User: The target is a short-chain type dehydrogenase/reductase from Actinomycetes.

Target sequence: MARFVHDAALQFGPLGIRVNAVHPGNIDTPMLQNEAMYKIFRPDLTNPTREDAEPAFGFSHKLPVNTISPRDVSEAVLFLASDASRYITGQQLKVDAGALLADTTSGAPA

Starting minibinder: QSFPLNPEDGPLNIIFLFGSSGIYARIFSKSFDSDGPPFASSPESAEKFLSALFSAVSSKSYSFEVEDEEEVDEELKELVEKVEEKLKNR

In silico complex, binder last:
Amino acid sequence: MARFVHDAALQFGPLGIRVNAVHPGNIDTPMLQNEAMYKIFRPDLTNPTREDAEPAFGFSHKLPVNTISPRDVSEAVLFLASDASRYITGQQLKVDAGALLADTTSGAPA
Amino acid sequence: QSFPLNPEDGPLNIIFLFGSSGIYARIFSKSFDSDGPPFASSPESAEKFLSALFSAVSSKSYSFEVEDEEEVDEELKELVEKVEEKLKNR
Repeated sequence: MARFVHDAALQFGPLGIRVNAVHPGNIDTPMLQNEAMYKIFRPDLTNPTREDAEPAFGFSHKLPVNTISPRDVSEAVLFLASDASRYITGQQLKVDAGALLADTTSGAPA
Repeated sequence: QSFPLNPEDGPLNIIFLFGSSGIYARIFSKSFDSDGPPFASSPESAEKFLSALFSAVSSKSYSFEVEDEEEVDEELKELVEKVEEKLKNR
């Protein structure tokens, strides 16, 4: 994990230096949009296309989008780099449309 | 590689951008706001970078040295470089 981010934030805090991390989900870039990745997300198909893979990229998303925009990842980094976040340190910011959130409401007891 | 630590650039902000295949680290300040190289591509190089930076800041040095990264996730790099351009325009 990014435990070193937490430790660095503690170490650098007294110096007035902030330390944060950004964890994007499936970003719409050539690193995702290629035949190897399509096959990883749709192993049930012989030669999956982008159209076949797109819903699979967003399977775990809680927001109604298939992929994460590169621009919006950059905006999260910009926020953490700017004075707008001057009291934020030691944080792990996920930009993943909620993909890693645990969904306990569909099977959890009340 | 040598990185400047100009106190007139204001407070430093260290940001780690995590990808599926690596890490991209950047210091944001006026000194590092355009063409700076990546500072880390793995947890091990991130720890070396942070150690060097802490020592330099604690000793009030005007720069510090870190070994160059041989392999960089170019897509993560591009995301961060776009941020530096936008930060200048705010």

Advisor: All structures and outcomes here are computed predictions, not measurements, and real binding may differ.

User: True or false: the candidate with E75V, L87V and R90M is predicted to bind less tightly than the starting design.

Advisor: True, much less tightly. Before, the binder's Glu75 hydrogen-bonds to the target's Thr29 and Met31, while its Leu87 and Arg90 rest against the target's Leu78. The candidate cannot be placed reliably, so its new contacts are unknown.

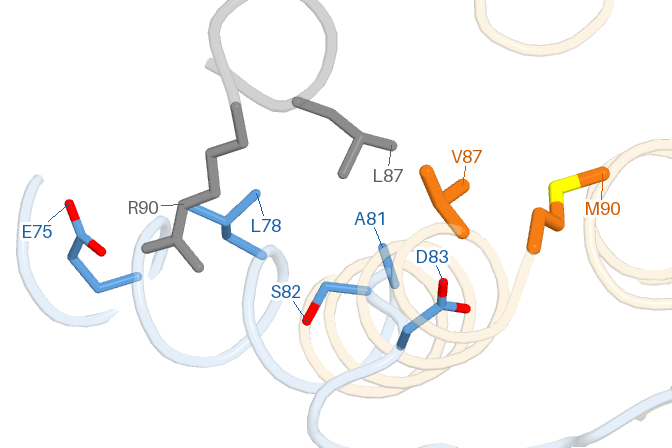
L87V and R90M overlaid on the earlier pose near target Leu78 and Ser82, with old side chains gray, new ones orange and target residues blue. The close-ups each come from a single predicted structure, whose polar contacts are dashed; the text counts only contacts that most of the models share.

User: If we introduce L12F and L17E, should we expect an improvement?

Advisor: No, expect a steep decline. Phe12 loses the backbone hydrogen bond that Leu12 makes with the target's Arg18. Glu17 trades the target's Val22 and Pro24 for Val77, and a charge is probably costly in such nonpolar surroundings.

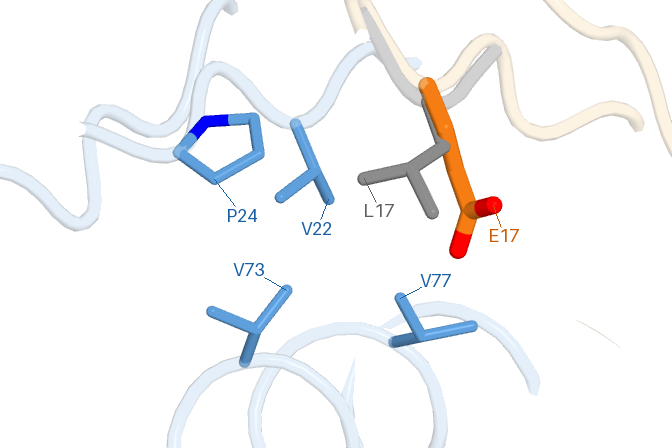
L17E with target Val22, Pro24 and Val77.

User: What's the verdict on N13Y with K86E?

Advisor: Unfavorable: much weaker predicted binding. Tyr13 keeps Asn13's hydrogen bond to the target's Ala81 backbone but loses the one to Arg18. Glu86 gives up Lys86's salt bridge with the target's Glu75. Either loss could contribute.

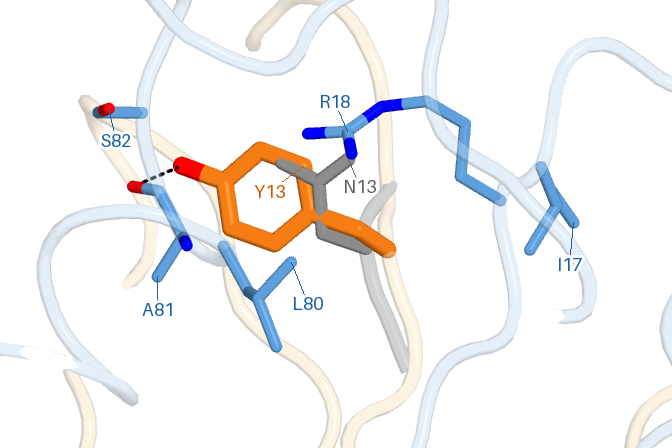
N13Y with target Arg18 and Ala81.

User: Do I14P and F28W sacrifice predicted binding strength?

Advisor: Yes, heavily, and no dependable pose emerges. The binder's Ile14 sits in a strand that hydrogen-bonds to the target's backbone at Arg18 and Asn20. Proline lacks a backbone NH and probably disrupts that pairing. Tryptophan may also crowd the target's Val77 and Ala81, where Phe28 rests.

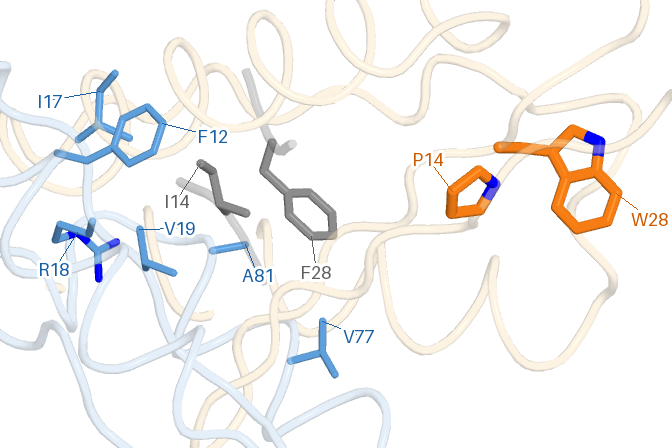
I14P and F28W overlaid on the earlier pose near target Arg18, Val77 and Ala81.

User: Give me a call on I15V, P38Q and V57I: keep, cut or indifferent?

Advisor: Indifferent; predicted binding is flat, so the starting design stays. In the binder's pairing strand, Val15 retains the target's Leu80 but no longer reaches Val77 or Ala81. Ile57 retains the target's Leu15 but loses Ile17, and binder position 38 makes no lasting contact either way.

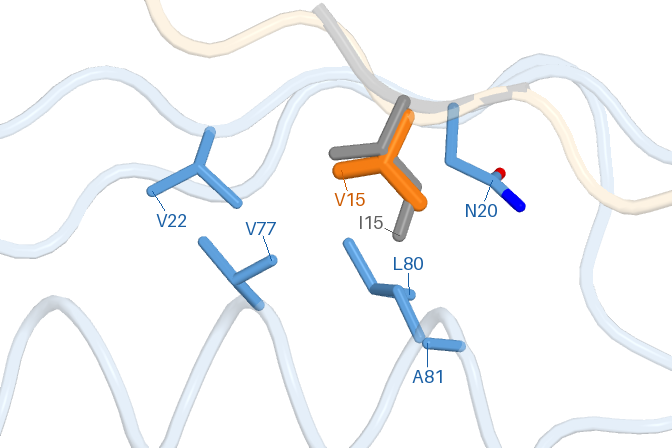
I15V with target Val77, Leu80 and Ala81.

User: True or false: I14A, F18Y and K82M together weaken predicted binding.

Advisor: True, greatly, and the pose becomes uncertain. Alanine removes most of the side chain that Ile14 fits against the target's Phe12, Ile17 and Val19. That is a plausible cause, though Phe18, beside the target's Phe4, and the peripheral Lys82 change too.

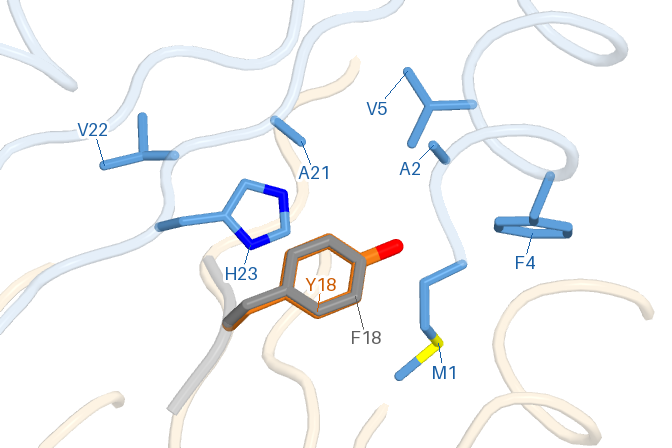
F18Y with target Phe4, Ala21 and His23.

User: Should we expect I15L with R90W to improve the binder?

Advisor: No, expect a large decline, with no trustworthy placement. Leucine reshapes the side chain facing the target's Val77, Leu80 and Ala81, and tryptophan adds bulk near its Leu78. Their effects cannot be separated here.

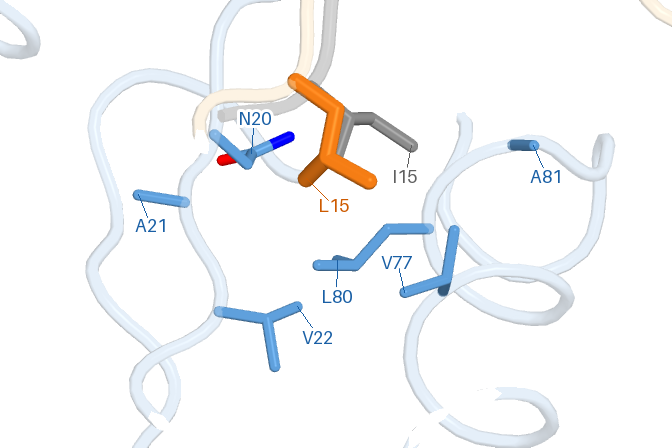
I15L with target Val77, Leu80 and Ala81.

User: What's the verdict on I15L with K82Q?

Advisor: Unfavorable: weaker predicted binding. The binder's Leu15 keeps the target's Val77 and Leu80 but exchanges Ala81 for Asn20. Gln82, like the lysine, only grazes the target's Ser74. Both candidates with I15L decline, suggesting that isoleucine's shape fits better, though neither isolates it.

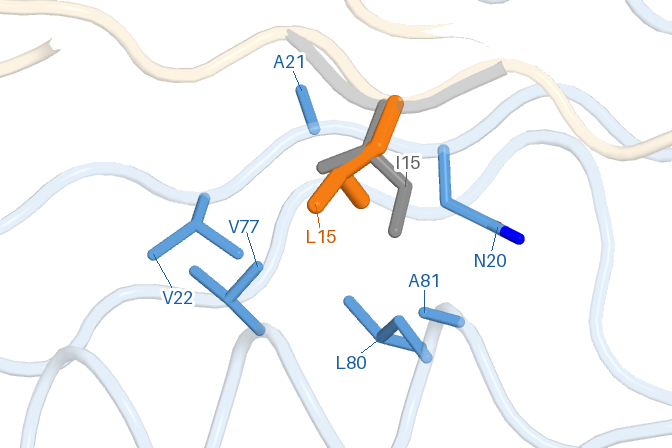
I15L with target Asn20, Val77 and Leu80.

User: Do L17I, F18Y and F54H sacrifice predicted strength?

Advisor: No, it is roughly preserved, and the starting design stays. The binder's Ile17 shifts from the target's Val22 and Pro24 to Val77. Tyr18 keeps its backbone bond to the target's Val22 but leaves Ala2, Phe4 and Val5, while His54 adds a hydrogen bond to the target's Gln11 backbone. Gains and losses may cancel.

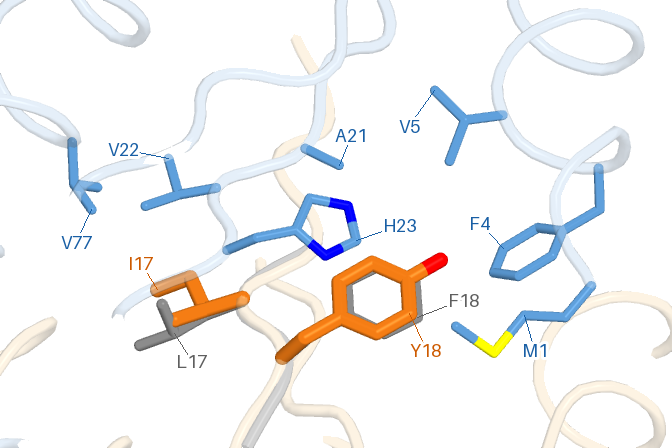
F18Y and L17I with target Phe4, Val22, His23 and Val77.

User: Keep, cut or indifferent on F16Y, V57I and E75Q?

Advisor: Cut; predicted binding falls sharply, leaving no reliable pose. The binder's Phe16 lies among the target's Phe4, Val5, Val19 and Ala21, a greasy site that may disfavor a hydroxyl. V57I appeared in a neutral candidate, but E75Q could contribute by altering hydrogen bonds to the target's Thr29 and Met31.

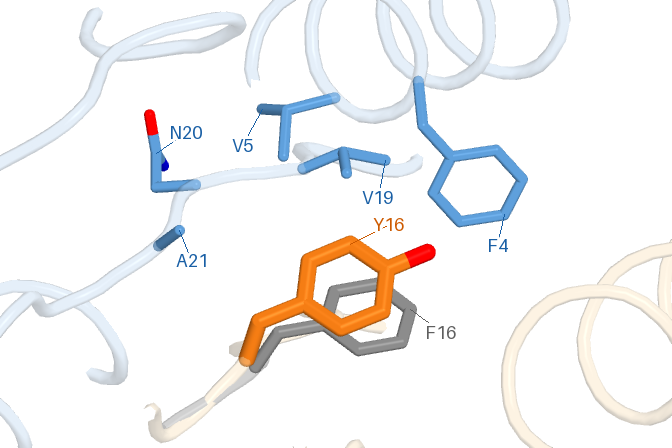
F16Y with target Phe4, Val5, Val19 and Ala21.

User: True or false: the candidate with F54Y, K82E and K86D is predicted to bind less tightly than the starting design.

Advisor: False; it is predicted to bind more tightly and becomes the best design so far. Lys86 sat near the target's like-charged Arg71. Asp86 forms a salt bridge with that arginine, replacing the one to the target's Glu75, and hydrogen-bonds to Ser74. Glu82 meets the target's Pro70, and the binder's Glu78 engages target residues Thr29 to Met31. Tyr54 keeps the phenylalanine's contacts. The charge reversal plausibly helps, but no mutation is isolated.

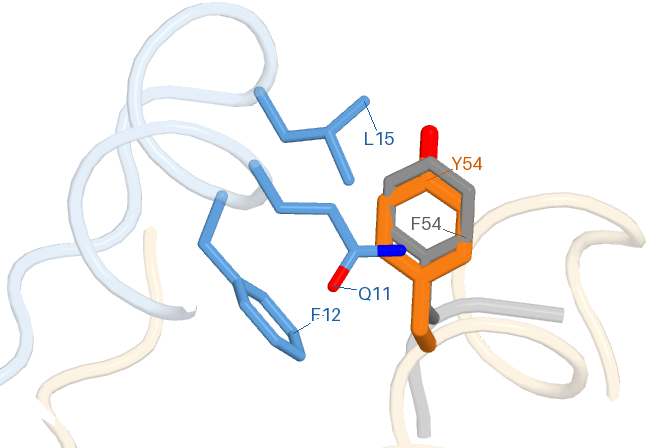
F54Y with target Gln11, Phe12 and Leu15.

User: If we add A46V and D86E, should we expect an improvement?

Advisor: No, expect a large decline. Val46 still touches the target's Phe4, but the binder's Leu50 no longer does. Glu86 keeps the salt bridge to the target's Arg71, yet loses the Ser74 hydrogen bond and approaches the target's negative Glu75. Length may matter here as well as charge.

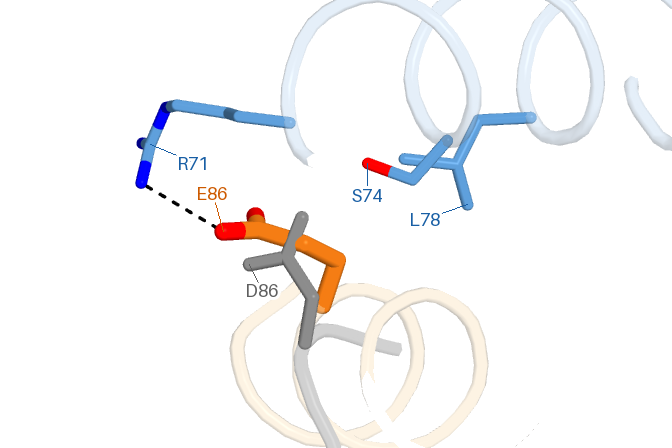
D86E with target Arg71 and Ser74.

User: What's the verdict on F28S with D86S?

Advisor: Unfavorable: weaker predicted binding. Ser28 largely vacates the target's Val77 and Ala81, which the phenylalanine covered. Ser86 loses both the salt bridge to the target's Arg71 and the hydrogen bond to Ser74. Both serines seem too small for these roles.

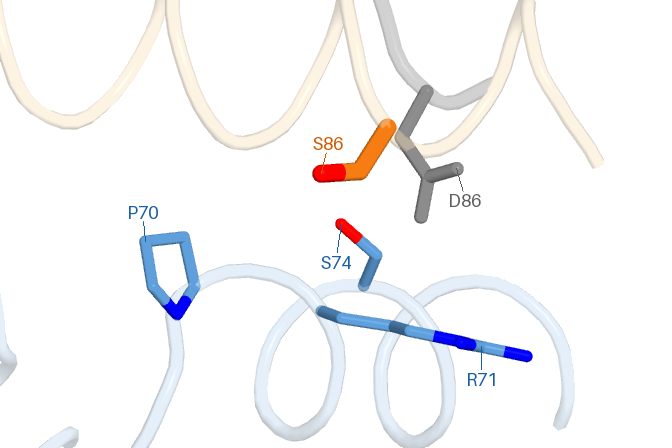
D86S with target Arg71 and Ser74.

User: Do F16Y and E78D sacrifice predicted strength?

Advisor: Yes, a great deal. Tyr16 keeps the phenylalanine's contacts, but the binder's Phe18 and Ile23 lose the target's Phe4. The shorter Asp78 keeps its hydrogen bond to the target's Met31 backbone but nestles against that residue less. Both candidates with F16Y fare badly, so the hydroxyl is a suspect, though unproven.

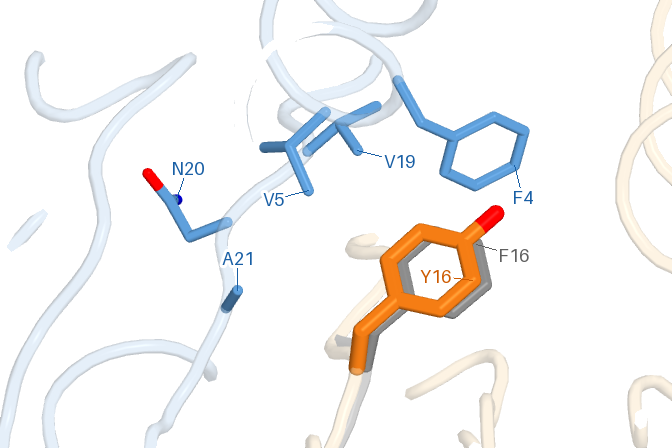
F16Y with target Phe4, Val19 and Ala21.

User: What's your call on L17I with S58V?

Advisor: Keep; predicted binding improves, making this the best design so far. The binder's Ile17 retains the target's Pro24 and trades Val22 and Val73 for Val77. Ser58 had no lasting contact, whereas Val58 reaches the target's Leu15. That added hydrophobic contact may explain the gain, although S58V is never tried alone.

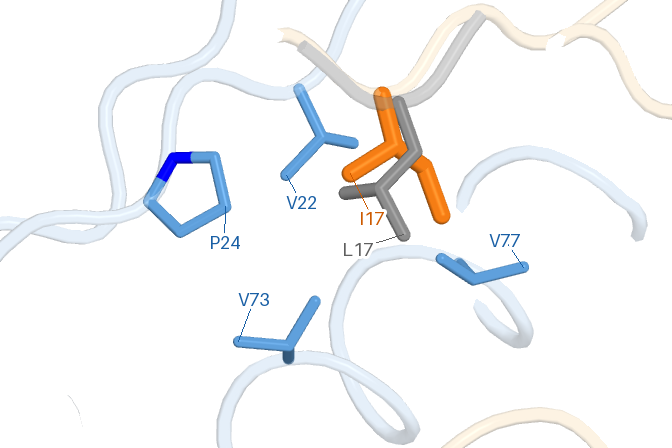
L17I with target Val22, Pro24, Val73 and Val77.

User: True or false: F18I with S31K weakens predicted binding relative to the best design so far.

Advisor: True, it does. Ile18 keeps the backbone bond to the target's Val22 but loses Ala2 and Val5, which the aromatic ring reached. Binder position 31 stays clear of the target, so the missing ring is the likelier cause.

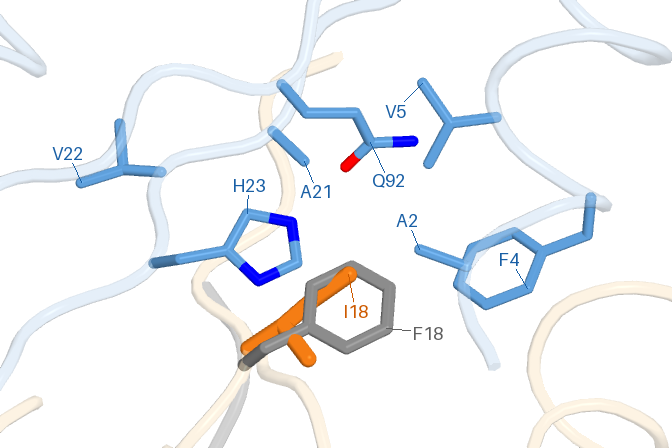
F18I with target Ala2, Phe4, Val5 and Val22.

User: Should we expect I15V with S20P to improve the binder?

Advisor: No, expect a decline. The binder's Val15 keeps the target's Val77 and Leu80 but loses Ala81. Pro20 makes no lasting contact, though it might strain its loop. Since I15V appeared in a neutral candidate, the contacts do not fully explain this result.

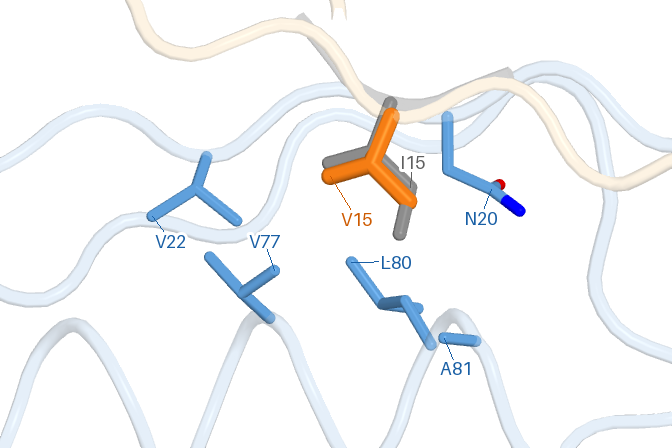
I15V with target Val77, Leu80 and Ala81.

User: Which design is best overall, and what does this target want?

Advisor: The design carrying L17I, F54Y, S58V, K82E and K86D, which is predicted to bind far better than the start.

Final sequence: QSFPLNPEDGPLNIIFIFGSSGIYARIFSKSFDSDGPPFASSPESAEKFLSALYSAVVSKSYSFEVEDEEEVDEELKELVEEVEEDLKNR

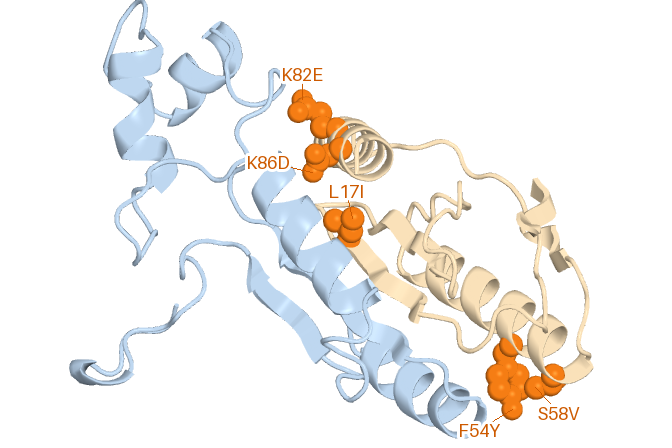
The final complex, with the target pale blue, the binder pale orange and mutated side chains as orange spheres.

The predictions favor a binder strand paired with the target's backbone at Arg18, Asn20 and Val22. Along that strand, they favor Asn13 for hydrogen bonding, isoleucine at 14, 15 and 17, and phenylalanine at 16 and 18 beside the target's Phe4. The binder's Phe28 helps cover the target's Val77 and Ala81.

On the binder's first helix, they favor Leu50, Tyr54 and Val58 over the target's hydrophobic patch at Phe12 and Leu15. On the second, they favor Glu78 by the target's Met31, nonpolar Leu79, Val83 and Leu87 along the target's helix, and a short acidic Asp86 by the target's Ser74. That aspartate's salt bridge to Arg71 is absent from the final model, so it is less certain.

The predictions argue against proline or charge in the middle of the pairing strand, tyrosine at binder position 16, smaller side chains at 14, 18 and 28, and glutamate or serine at 86. Every candidate combines mutations, so each preference is an inference.